Student: The target is cytochrome c' from Rubrivivax gelatinosus: QFQKPGDAIEYRQSAFTLIANHFGRVAAMAQGKAPFDAKVAAENIALVSTLSKLPLTAFGPGTDKGHGTEAKPAVWSDAAGFKAAADKFAAAVDKLDAAGKTGDFAQIKAAVGETGGACKGCHDKFKEK

The starting design is an 82-residue minibinder: SEKEAELAEYRRRIRASLAKLRELRAVVDDPPDAEMIQMMIDHLEEALENPEEYGWLVDLFGDDVLYVLRRRHRAREAAKRQ

Here is the predicted structure of the unmutated complex.
Amino acid sequence: QFQKPGDAIEYRQSAFTLIANHFGRVAAMAQGKAPFDAKVAAENIALVSTLSKLPLTAFGPGTDKGHGTEAKPAVWSDAAGFKAAADKFAAAVDKLDAAGKTGDFAQIKAAVGETGGACKGCHDKFKEK
Amino acid sequence: SEKEAELAEYRRRIRASLAKLRELRAVVDDPPDAEMIQMMIDHLEEALENPEEYGWLVDLFGDDVLYVLRRRHRAREAAKRQ
């Protein structure tokens, strides 16, 4: 429900920024850069799970230019491929959320890696540079 | 090989992102944004040393995120001049 294409671009960029922040905190724990705290990890993971659903609805017509967006034309020309990549990412985030609820470090670390792979997979096809 | 080319590209992208982030970190004093920028720098410094395992972080901390942080900084600076 965006009034202008620029509003949609700003919306998804803001959502990606929050995702990067909270996922980055979990990744730091998984990589040993911060002490592992199961409760903090679960809280940040829950935020990633909720936030990850937001940007994928903001790639409507006319949102391919402006605000420094790096989305490739393939997002719109290969919509089925983009949806498939988005579904893969959503599935990885669902597994991450489940791992967070267990509080188990090994499960969280594995799910962080899988989620990172899904980010890469989508970005390789649909994001410039 | 393809693997070596991929890792070289990760290193190039990581170095470029670090340069931008360090420049921004030097001027941003807003505590939440400064903390986030520093976290991004710390992650990418490790990714530069281990691009095979951590190179994908350059995509997580991409130019869309940097754009948002720069815009927030510019807005804060404009408010100080008003």

Where do they meet?

Tutor: Mostly along the target's helices. Binder helix 2 lies against target T17 through K33, helix 3 reaches target F23, G116 and H123, and helix 4 meets target E10, Q13 and the loop carrying H67 and E70. All structures and outcomes here come from computation, not experiment.

Student: Should I expect the binder edit R71E to leave binding intact, or change it?

Tutor: Change it, for the worse, in the prediction. Binder R71, on helix 4, forms a salt bridge with target E10, whereas glutamate finds no steady contact. Putting one negative charge near another probably adds repulsion. The starting design stays the parent, the best design so far, on which each variant is built.

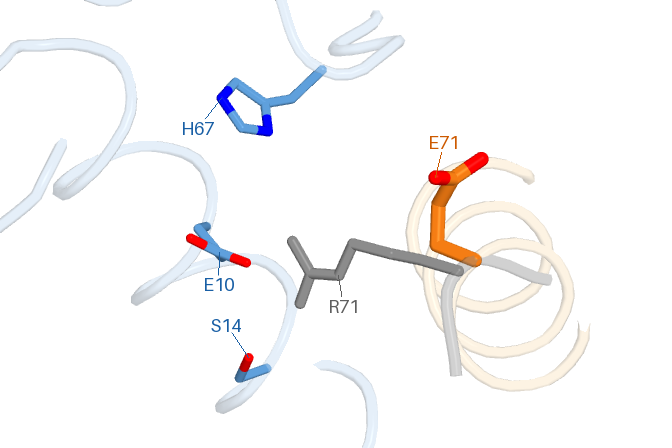
R71E beside target E10, S14 and H67, with the old side chain gray, the new one orange and target residues blue. Throughout, dashed lines are the polar contacts of just the one model drawn; the description keeps to bonds found in a majority of the models.

Student: Does P32E make this a weaker binder?

Tutor: Not weaker, just about equivalent, as modelled. Neither proline nor glutamate at this helix 2 position keeps in touch with the target, which may be why it matters little. The edit is not kept.

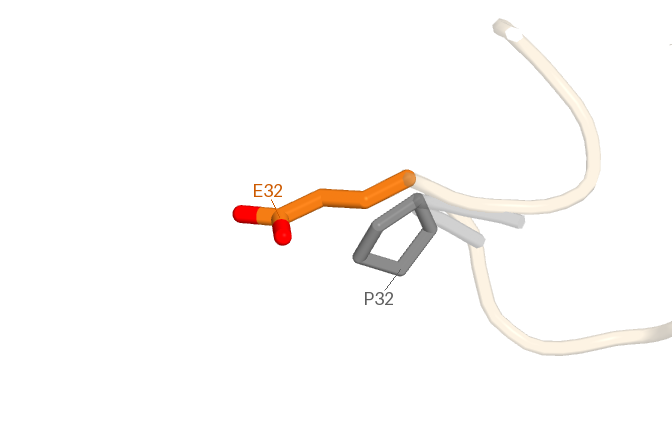
P32E, with no target residue near enough to be drawn.

Student: Suppose I introduce M39L/Y54N. What happens to binding?

Tutor: Predicted binding decreases sharply. In the parent, M39 on helix 2 rests against target N21, G24 and R25, and Y54 on helix 3 against target Q31. The variant has no reliable placement, so its contacts cannot be read. Branched leucine may fit less well than flexible methionine, or asparagine may be too short, but the two effects cannot be separated.

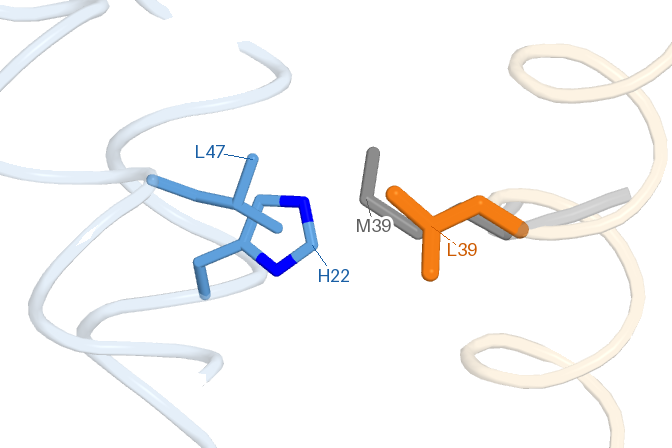
M39L, with the old binder laid onto the new pose, near target H22 and L47.

Student: Would A16R/M36F leave binding intact, or change it?

Tutor: Change it, much for the better, by prediction, and this becomes the parent. Binder position 16, on helix 1, has no steady target contact before or after. On helix 2, M36 touches target T17, A20 and N21, while F36 touches A20 and N21. A rigid ring may cover the small alanine well, but the contacts don't explain so large a gain, and neither edit is tested alone.

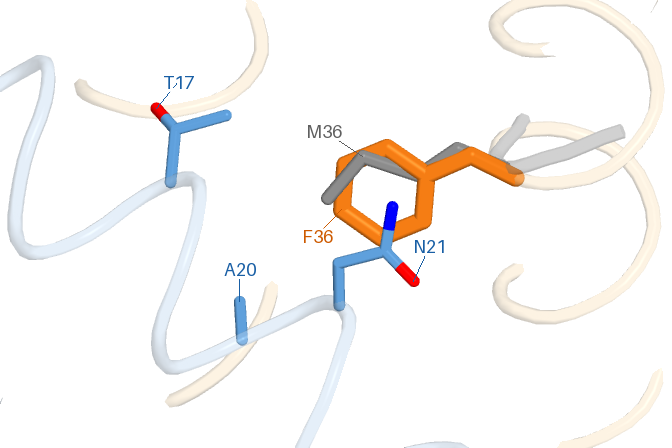
M36F beside target T17, A20 and N21.

Student: Can you tell me whether M39V/Y67N weakens the new parent?

Tutor: Yes, it is predicted to be a far weaker binder. The parent's M39 lies across target N21, G24 and R25, and its Y67, on helix 4, leans on and hydrogen-bonds to target H67. Both replacements are shorter and may fail to reach, though the variant's pose is too uncertain to tell.

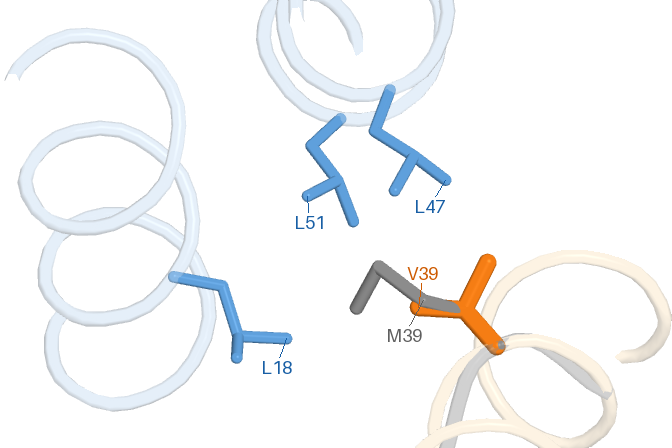
M39V, with the old binder laid onto the new pose, near target L18, L47 and L51.

Student: What happens to binding with H43Y/E46D?

Tutor: It is computed to fall steeply. On binder helix 2, H43 hydrogen-bonds to target Q31 and the backbone of target G24, nestling against target A27, A28 and K33. Binder E46 makes a salt bridge with that lysine. No trustworthy pose emerges for the variant. Tyrosine could be too bulky, and aspartate, though still negative, has less reach.

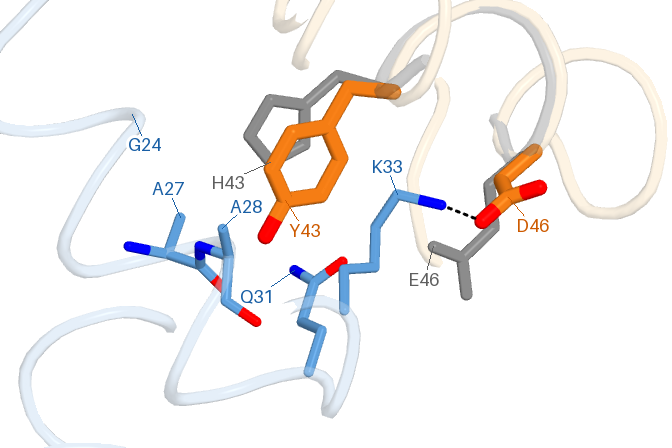
H43Y/E46D beside target G24, A27, A28, Q31 and K33.

Student: Should I expect F61V/Y67H to change binding?

Tutor: Yes, much for the worse, in the model. Binder F61, in a loop, covers target A20, and valine loses that contact. The binder's new histidine still touches target H67 and bonds to its backbone. Elsewhere, binder L60 leaves target A20, and the salt bridge to target E10 goes. Uncovering the alanine is a plausible cost, but either edit could contribute.

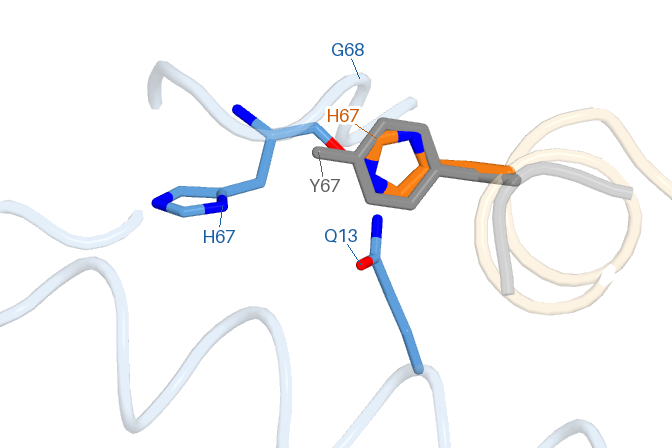
Binder Y67H beside target Q13, H67 and G68.

Student: I wonder whether D63Y makes a weaker binder.

Tutor: Yes, a weaker one is predicted. Binder D63, on helix 4, sits close to target E70, so removing its charge looks attractive. But it also makes a backbone hydrogen bond to that glutamate, and tyrosine lies against target G68 and E70 without it. The lost bond or the added bulk may outweigh any relief from repulsion.

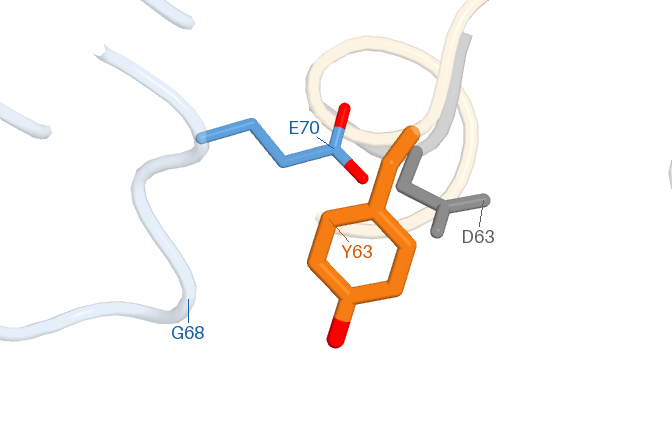
D63Y beside target G68 and E70.

Student: Say I introduce F36M/H43F. What happens?

Tutor: Expected binding decreases greatly, and the variant cannot be placed with confidence. It gives up the ring over target A20 and N21, and replaces the histidine bonded to target G24 and Q31. Since the starting design docks with M36, suspicion falls on F43. Both variants with a larger ring there fare badly, which suggests crowding, though each carries a second edit.

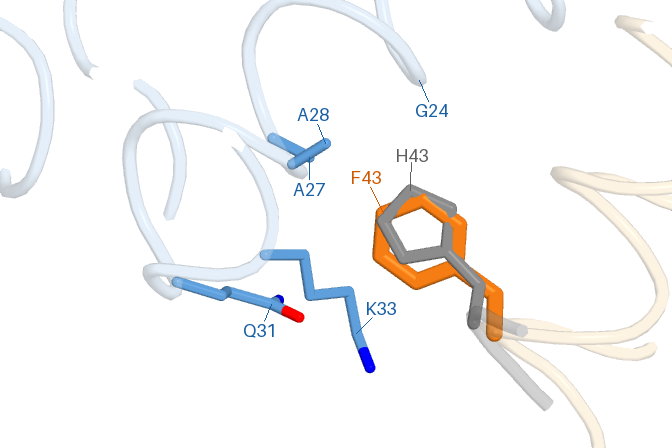
H43F beside target G24, A27, A28, Q31 and K33.

Student: Does D64S leave binding intact, or change it?

Tutor: It changes predicted binding, far for the worse. Binder D64, on helix 4, hydrogen-bonds to target Q13. Serine still touches that glutamine but bonds to target E70 instead, while binder D63 and Y67 lose their packing against the target loop. The aspartate's bond may hold this helix in position.

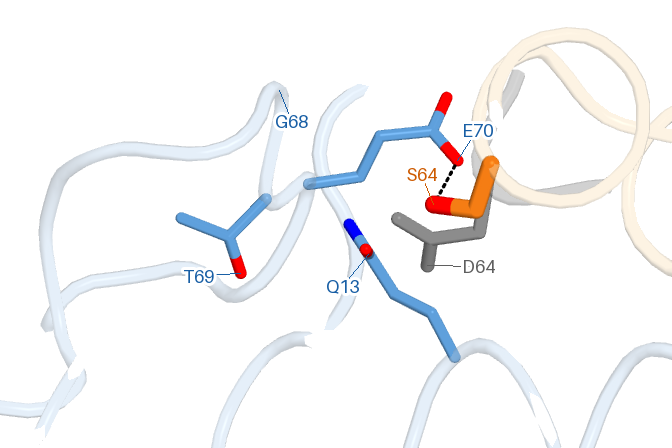
D64S beside target Q13, G68, T69 and E70.

Student: Is the binder weaker with H43L/Y67W?

Tutor: Not weaker; stronger, in fact, by prediction, so both edits join A16R/M36F in the parent. Binder L43 gives up histidine's hydrogen bonds and settles against target G24 and A28, small residues that plausibly suit a nonpolar side chain. Binder W67 spans target H67 and G68 and bonds to the histidine's backbone. Binder W56 also gains contact with target V112. This variant alone cannot divide the credit.

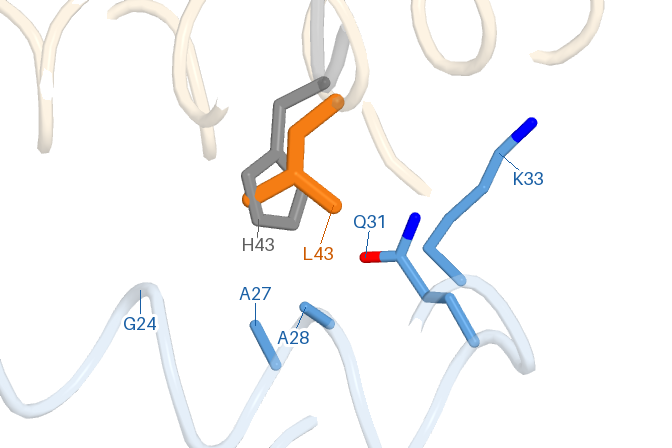
H43L beside target G24, A27, A28, Q31 and K33.

Student: If I add A19R/F61Y, what happens to binding?

Tutor: Modelled binding drops a long way. Binder position 19, on helix 1, makes no steady contact either way. Binder F61 lies against target A20 and G24; tyrosine keeps the alanine and bonds to its backbone, but loses the glycine. Binder R16 and K20 also end up near target K129, all positive. A poorly accommodated hydroxyl, charge repulsion or both could be responsible.

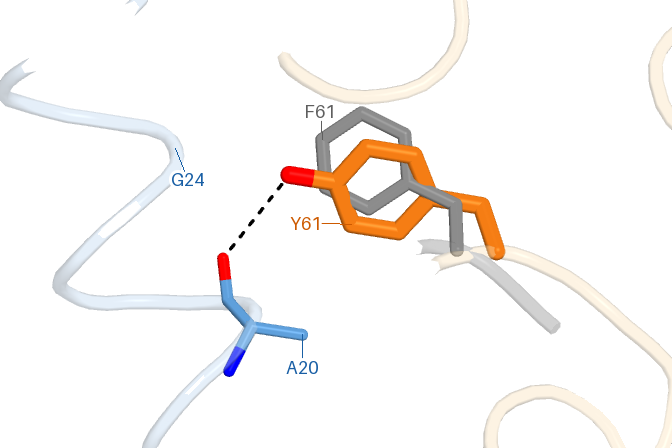
F61Y beside target A20 and G24.

Student: Should I expect the reversal W67Y to leave binding intact?

Tutor: Essentially intact, the prediction says. Tyrosine touches target Q13 and H67 and hydrogen-bonds to the histidine, so either ring seems to serve beside this loop. That points to H43L as the main source of the earlier gain. The parent keeps W67.

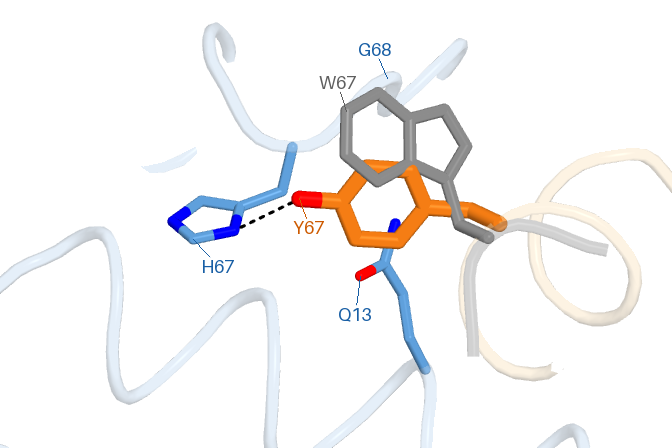
W67Y beside target Q13, H67 and G68.

Student: Would Y54W make it a weaker binder?

Tutor: Not weaker; slightly stronger, as computed, and it becomes the parent. Binder Y54 touches only target Q31, whereas tryptophan reaches target A30 and V112 too, probably burying more nonpolar surface. Binder L43 and E46 also pick up contacts with target Q31.

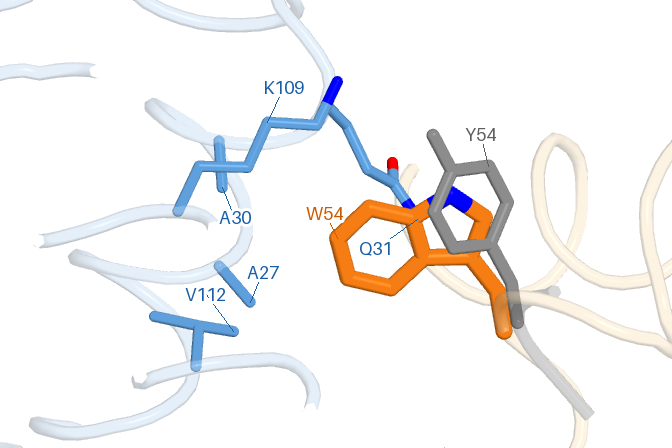
Y54W beside target A27, A30, Q31, K109 and V112.

Student: What happens if I introduce L43S/R71H?

Tutor: Predicted binding stays about where it is, and the parent is unchanged. Serine loses leucine's packing on target G24 and A28 but adds a hydrogen bond to target Q31, which may compensate. Binder H71 loses the salt bridge to target E10. Unless the edits offset each other, that bridge is dispensable, and R71E probably suffers more from reversing the charge.

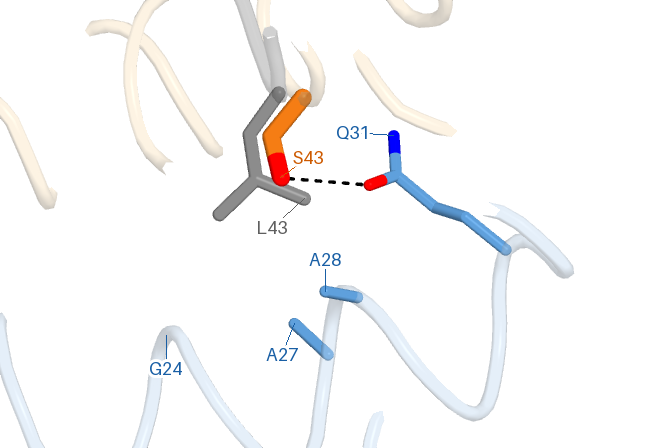
L43S beside target G24, A27, A28 and Q31.

Student: Which design comes out best overall?

Tutor: The one carrying A16R/M36F/H43L/Y54W/Y67W, which has a confident pose and is predicted to bind far better than the start: SEKEAELAEYRRRIRRSLAKLRELRAVVDDPPDAEFIQMMIDLLEEALENPEEWGWLVDLFGDDVLWVLRRRHRAREAAKRQ

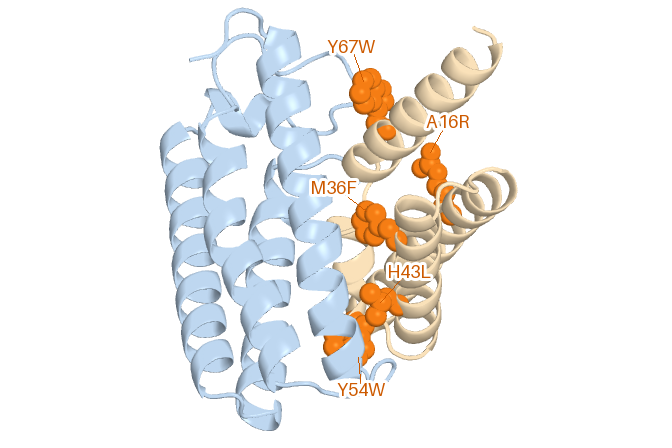
The final complex, with the target pale blue, the binder pale orange and side chains that differ from the start as orange spheres.

Student: So what does this target want from a binder?

Tutor: The predictions favor nonpolar cover over the target helix bearing A20, G24 and A28, supplied by binder F36, M39, L43, L60 and F61. They favor large rings at binder 54 and 56, toward target V112, and tryptophan or tyrosine at binder 67, against target H67. Among polar contacts, binder D64 with target Q13 has the clearest support, and aspartate beats tyrosine at binder 63. The best design also keeps the salt bridge from binder E46 to target K33.

They disfavor a negative charge at binder 71, facing target E10. Less certainly, because the evidence comes from paired edits, they disfavor phenylalanine or tyrosine at binder 43, replacing binder M39 or F61, and shrinking the side chains at binder 54 and 67.